An exposed β-strand poses a particular chemical problem. Its backbone offers hydrogen bonds to almost any sequence, so a binder has to line up with them while also fitting the mix of greasy, polar and charged side chains around them. The site here, on the bacterial tRNA threonylcarbamoyladenosine biosynthesis protein TsaE, combines such strands with loops and helices. The structures and binding effects below may be plausible, but all are computed and none is measured.

The target sequence: MMNRRKITLNQQPPVITHSPAETHQWGRQFAKSLVPGTVVALYGELGAGKTHLTQGICAAFNVTEPVTSPTFTLINEYQGDLPIYHFDCYRIHSTWELIDMGAEEYFEGEGICLVEWAERVADILPPDTQHIRLEYI

The starting design, a 69-residue minibinder: MSKIIYIQPVQITEEELENGDEIEDDLEDIIEAIKAGEKSLESDKYSVTMQKRGKTYYVMIIPKEWLER

Modelled complex:
Amino acid sequence: MMNRRKITLNQQPPVITHSPAETHQWGRQFAKSLVPGTVVALYGELGAGKTHLTQGICAAFNVTEPVTSPTFTLINEYQGDLPIYHFDCYRIHSTWELIDMGAEEYFEGEGICLVEWAERVADILPPDTQHIRLEYI
Amino acid sequence: MSKIIYIQPVQITEEELENGDEIEDDLEDIIEAIKAGEKSLESDKYSVTMQKRGKTYYVMIIPKEWLER
């Protein structure tokens, strides 16, 4: 560091969780790093643990409402310590559908955005979006 | 069981690139690709995508070993 810039790949290696409770707890811990305005993109097949992870994140912000994936509503809004905007893009056919709902205002706002099936809307995600992939094993 | 992979984009400013700051040796080919204006790079070690917003490059670096089963 002294005489050199340090651009490093200083990221945590993948984590194995052995139960839904462990995935939930990982989400609670991960949430401690989130600041207002953060966008989190979630990837993974059905049943990989995205819902448990999302519930953990929301619990860390003291959301007491039921947290379920908004597959048909597209966006759920929860109020915890700050607003949490929970998107499910599974049924999105083009990014314009999400833009028409005002997604860019949510992404640029002061809440936390959790975006499931984010590959469907990759073109409109902020460049500093945090990415989490969950895989069965 | 689930495997959780968490990726944060690395942020590199134009000033950092132009000042010739040193880079971790494993990432030199990524910096060369940014300077060449490329938007992606596949190497033996990494799968990389890059985008620029304003004066900052946002670089997604995924170690290929993390993707192994």

In the model, the binder's first strand pairs with target Val15 and Thr17 on one side and with the stretch from His131 to Ile137 on the other. Each round mutates the baseline, the best design so far.

## Round 1: Position 9

Problem: What does P9Y do in the loop after the binder's first strand?

Solution: It ranks far lower. Pro9 rests against target Asp128 and Thr129, while tyrosine keeps only Asp128. Binder Tyr6 also loses target Trp26, suggesting that the bulky ring disturbs the neighboring strand.

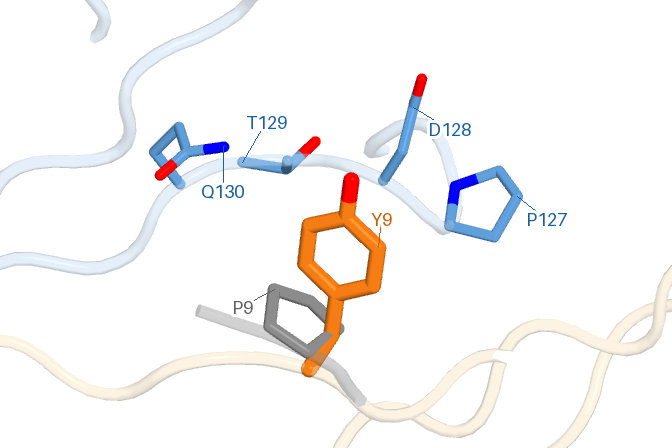
P9Y near target Asp128 and Thr129, with the old side chain gray, the new one orange and target residues blue. Only one of the repeated predictions is pictured each time, with dashes for its possible hydrogen bonds; a bond that most other predictions lack is treated as absent in the text.

## Round 2: Positions 5, 22, 23 and 58

Problem: How do I5V, E22D, I23V and Y58R fare together?

Solution: The variant is a poorer predicted binder. Asp22 gains backbone pairing with target Ile7, but Val23 hardly reaches that residue. Val5 trades packing on target Arg133 for Gln11, and Arg58 gives up tyrosine's fit against target Pro127 and Asp128. Thinner packing may be responsible, though no mutation is isolated.

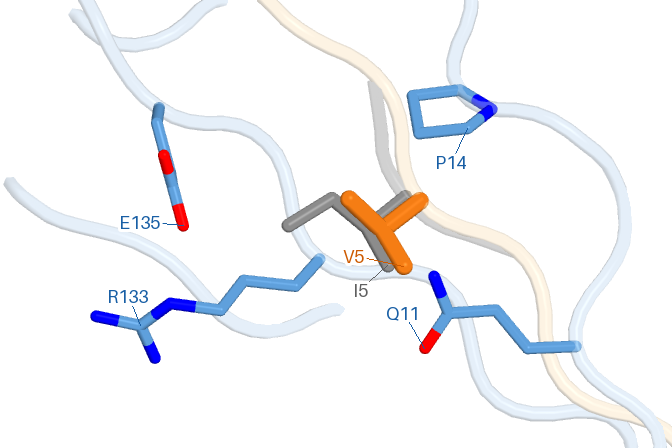
I5V with target Gln11, Pro14 and Arg133.

## Round 3: Position 9

Problem: What happens with a small polar residue in the binder's loop, P9S?

Solution: The mutation is predicted to be neutral, and the baseline stays. The pose shifts, and Ser9 replaces proline's packing with a backbone hydrogen bond to target Asn10. Proline is apparently dispensable, so tyrosine's trouble was more likely its size.

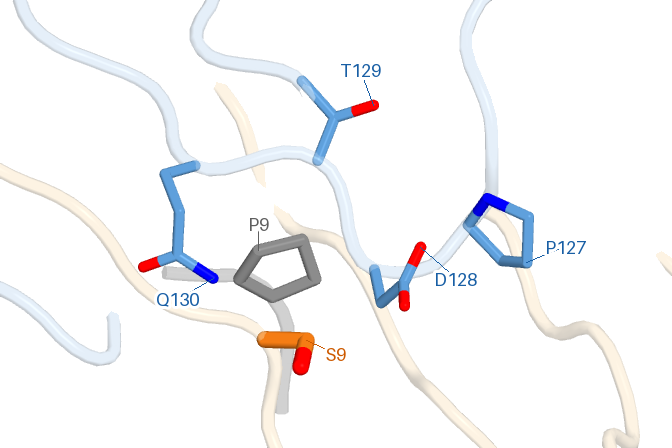
P9S beside target Asp128 and Thr129.

## Round 4: Positions 5, 7, 12 and 58

Problem: What comes of combining I5V, I7V, I12Y and Y58W?

Solution: The design ranks worse. Both valines keep their backbone pairing, Val7 picks up target Gln11, and Tyr12 adds target Arg5. However, Val5 loses side-chain contact with target Arg133, Trp58 loses target Pro127, and binder Glu24 lets go of the target's N-terminal loop. These losses may outweigh the gains.

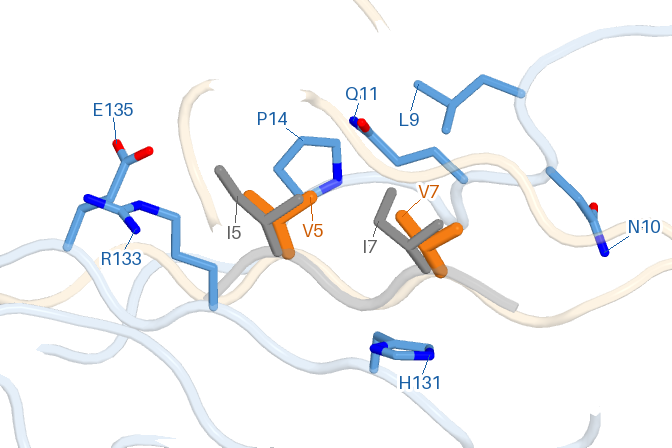
I5V and I7V with target Gln11, Pro14, His131 and Arg133.

## Round 5: Position 60

Problem: How does M60F, in the binder's fifth strand, affect the prediction?

Solution: It is predicted to weaken binding greatly. Phenylalanine lies against target His131 just as methionine does, and only binder Pro9's contact with target Thr129 disappears. That hardly explains the drop, though a rigid ring may fit worse than a flexible chain.

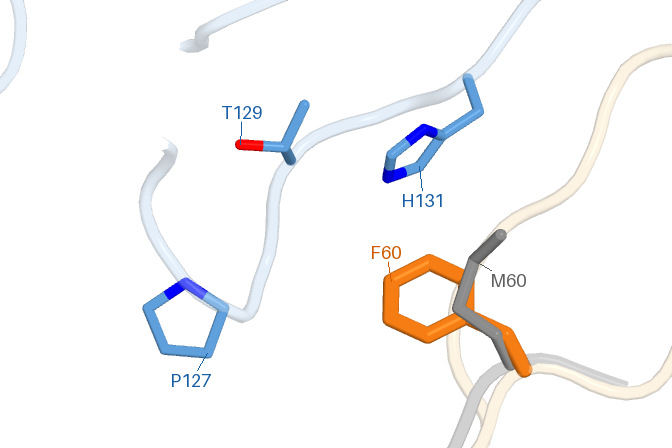
M60F with target Pro127, Thr129 and His131.

## Round 6: Positions 3, 17, 23 and 24

Problem: Where do K3N, L17E, I23Q and E24L leave the design?

Solution: It ranks far worse, and the model cannot place it reliably. In the baseline, Lys3 lies across target Pro14, Ile16 and Ile137, while Ile23 and Glu24 hold target Ile7. Leu17 makes no lasting contact. Disturbing two patches at once could be the cause.

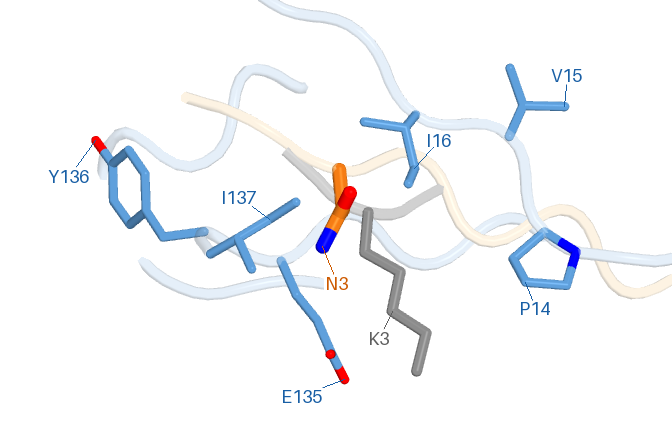
K3N with target Pro14, Ile16 and Ile137.

## Round 7: Positions 7, 8, 24 and 66

Problem: What is the effect of I7K, Q8K, E24L and W66R?

Solution: The set is predicted to be strongly deleterious, leaving no trustworthy pose. Binder Ile7 had paired with target His131, Gln8 had bonded to Gln130, Glu24 had held the N-terminal loop, and Trp66 had covered Gln11 through Pro14. The added positive charge may suit these surfaces poorly.

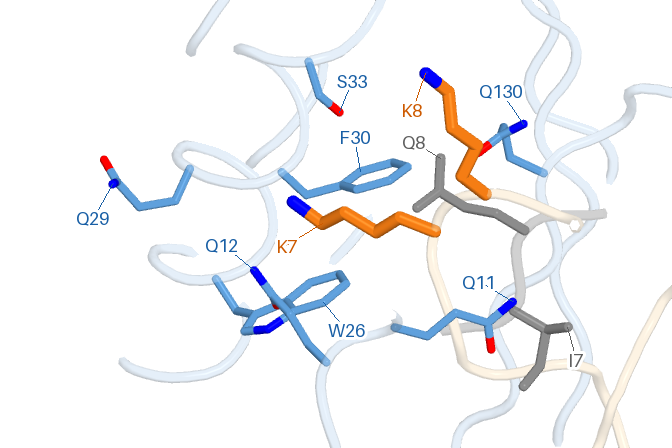
I7K and Q8K laid onto the baseline pose, near target Gln11, Phe30 and Gln130.

## Round 8: Positions 6, 17, 24 and 63

Problem: How does the binder respond to Y6A, L17S, E24A and P63H?

Solution: It ranks much lower, with an uncertain pose. Alanine cannot reproduce Tyr6's aromatic packing on target Trp26 and Phe30, or its hydrogen bond to Gln130. That makes Y6A a suspect, but Glu24 is also an interface residue. Leu17 and Pro63 had little contact to lose.

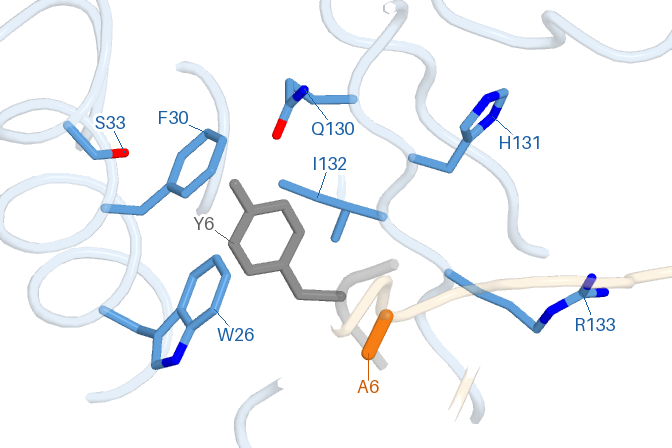
Y6A laid onto the baseline pose, near target Trp26, Phe30 and Gln130.

## Round 9: Positions 3, 7, 22 and 60

Problem: What do K3I, I7S, E22Q and M60F do as a group?

Solution: They give a much poorer predicted binder, with no dependable pose. Binder Lys3 and Ile7 had paired with target Glu135 and His131, while Glu22 only grazed the target. M60F was already costly alone, so the others are hard to judge.

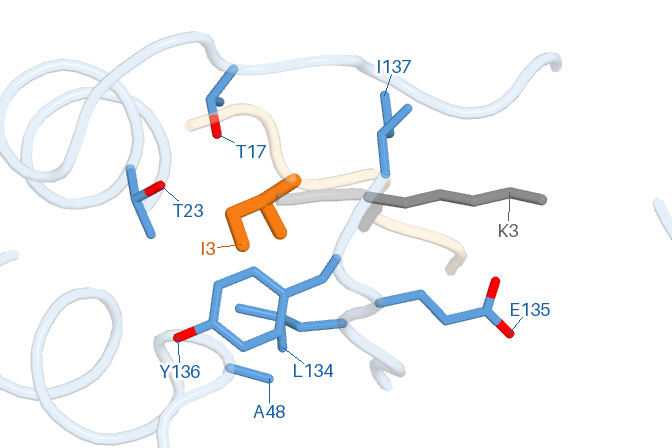
K3I with target Leu134, Glu135 and Ile137.

## Round 10: Position 5

Problem: What does I5Y do in the binder's first strand?

Solution: It is predicted to strengthen binding and becomes the baseline. Tyrosine keeps isoleucine's packing on target Pro14 and Arg133 and its backbone pairing, then reaches Glu135, adding packing and a hydrogen bond. A ring with a polar tip seems well matched to a patch that runs from nonpolar to charged.

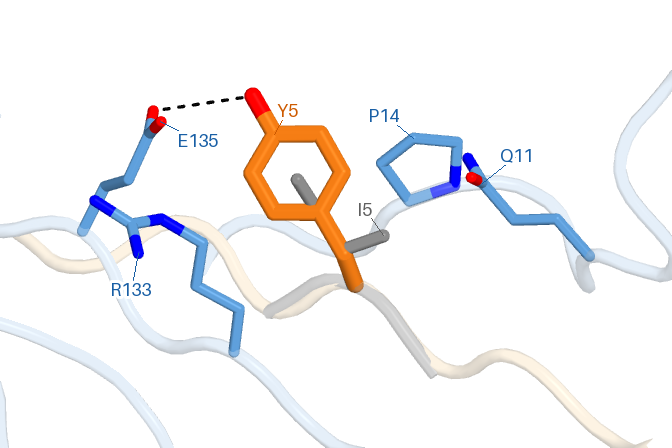
I5Y with target Pro14, Arg133 and Glu135.

## Round 11: Position 58

Problem: How does Y58H fare in the binder's fifth strand?

Solution: It ranks lower. Histidine gains a hydrogen bond to target Asp128 but loses Pro127, as does binder Arg53. Arginine and tryptophan at position 58 also lost Pro127, suggesting that tyrosine's fit against the proline is worth more than the new bond.

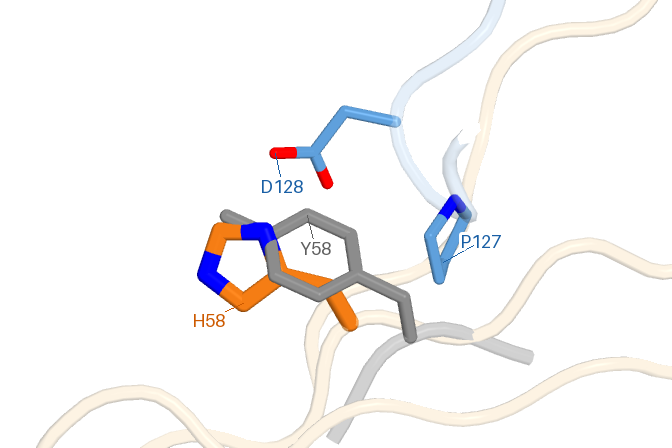
Y58H with target Pro127 and Asp128.

## Round 12: Positions 8, 27, 46 and 48

Problem: What follows from Q8E, L27V, Y46E and V48N?

Solution: Predicted binding is much weaker, and no pose is convincing. Gln8 had bonded to target Asn10 and Gln130, and Tyr46 had covered target Leu9, a poor partner for glutamate. Leu27 and Val48 scarcely touch the target in this baseline, so their mutations might act through the binder's fold.

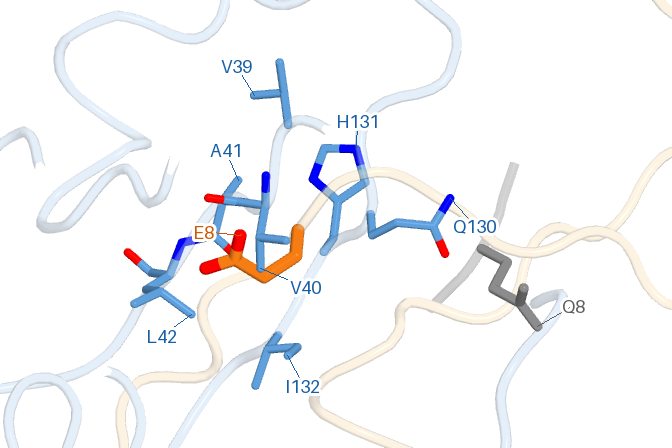
Q8E laid onto the baseline pose, near target Gln130, His131 and Ile132.

## Round 13: Positions 29, 32, 48 and 67

Problem: How does the design take D29Q, E32W, V48E and L67N?

Solution: It ranks far worse and cannot be positioned with confidence. Leu67 had rested on target Tyr43 and Glu32 on target Met2, while Asp29 and Val48 were marginal. Making nonpolar residues polar could cost packing or stability, but the contacts do not settle it.

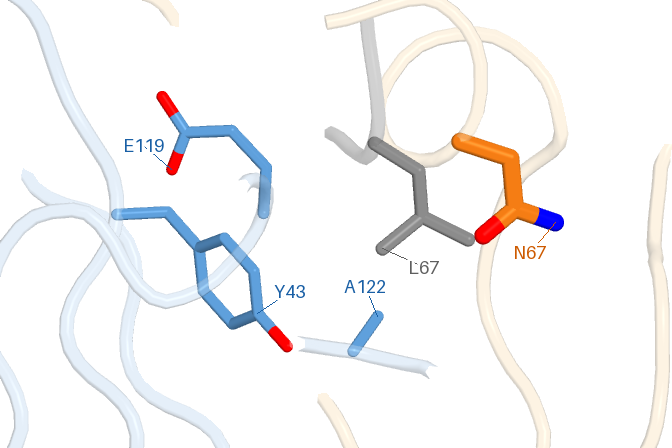
L67N laid onto the baseline pose, near target Tyr43, Glu119 and Ala122.

## Round 14: Positions 2, 8, 21 and 60

Problem: What is the result of S2V, Q8G, D21Q and M60G?

Solution: The design ranks higher, and all four carry into the new baseline. Val2 trades serine's hydrogen bond to target Ala48 for packing on Leu134. Gly8 drops the bond to target Gln130 but still pairs with Asn10. Gln21 bonds to the backbone of target Arg5 and touches Ile7, where aspartate had no stable contact. Gly60 exchanges packing on target His131 for backbone pairing with Pro127, perhaps because it allows a closer approach. This round cannot divide the credit.

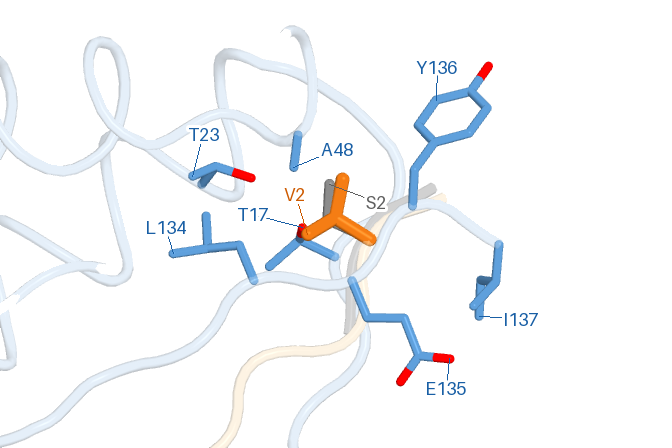
S2V with target Thr17, Ala48 and Leu134.

## Round 15: Position 2

Problem: What happens when V2S restores the binder's original serine?

Solution: The reversion is predicted to be strongly deleterious, and the pose becomes unreliable. Val2's nonpolar contact with target Leu134 probably matters here. Earlier baselines managed with serine, so the need for valine seems to depend on the accompanying mutations.

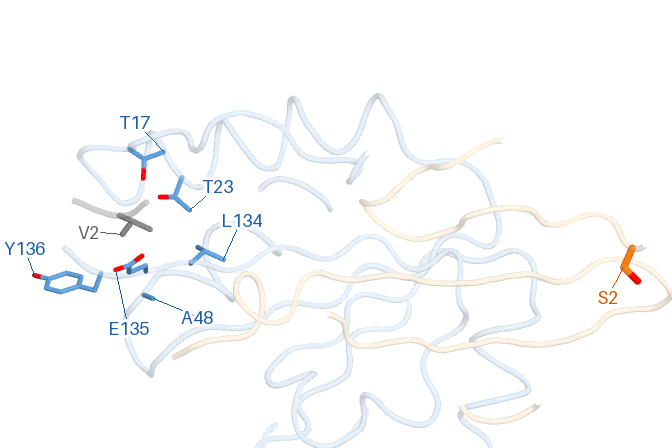
V2S laid onto the baseline pose, near target Thr17, Ala48 and Leu134.

## Round 16: Position 51

Problem: What does Q51M do in the binder's fourth strand?

Solution: The ranking is essentially unchanged, and the baseline stays. Methionine keeps glutamine's contact with target Pro127 and adds Asp128, while binder Leu27 loses target Ile7. Either long side chain appears adequate.

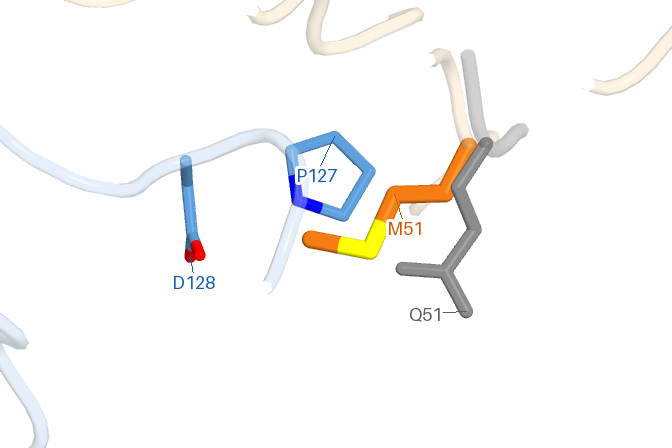
Q51M with target Pro127 and Asp128.

## Round 17: Position 49

Problem: How does T49S, in the same strand, affect the design?

Solution: It is predicted to be neutral and is not kept. Threonine and serine both merely brush target Pro127, so the missing methyl probably contributes little.

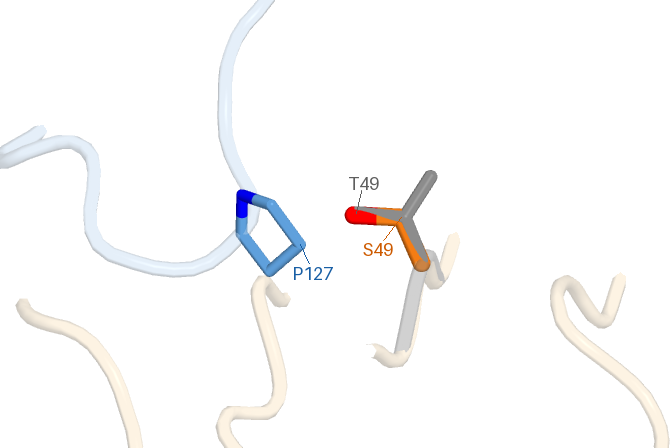
T49S beside target Pro127.

## What this target wants

The best design comes from round 14. It carries S2V, I5Y, Q8G, D21Q and M60G, and ranks far better than the start, with a confidently predicted interface.

Its sequence: MVKIYYIGPVQITEEELENGQEIEDDLEDIIEAIKAGEKSLESDKYSVTMQKRGKTYYVGIIPKEWLER

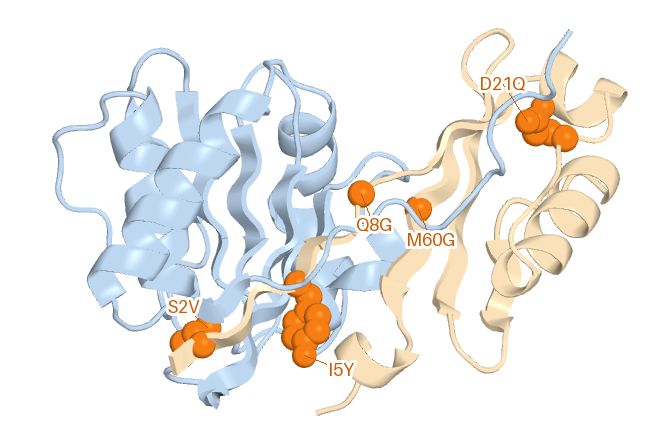
The final complex, with the target pale blue, the binder pale orange and side chains that differ from the start as orange spheres.

The predictions favor a binder whose first strand pairs with the target's backbone and fits the side chains around it. The clearest preferences are tyrosine at binder position 5, spanning target Pro14, Arg133 and Glu135, and, in the final setting, a nonpolar valine at position 2 against target Leu134. Aromatic Tyr6 against target Phe30 looks worth keeping, though it was never changed alone.

Binder residues 21 to 24, Leu27 and Tyr46 hold the target's N-terminal loop, offering backbone hydrogen bonds and nonpolar cover for its Ile7 and Leu9. Near target Pro127, the predictions favor keeping Tyr58, although it makes no steady contact in the final model. They also accommodate glycine at 60, while positions 49 and 51 tolerate modest changes.

The predictions disfavor tyrosine at binder position 9, phenylalanine at 60 and histidine at 58, and they give no support to adding charge at positions 7 and 8 or replacing several interface anchors at once.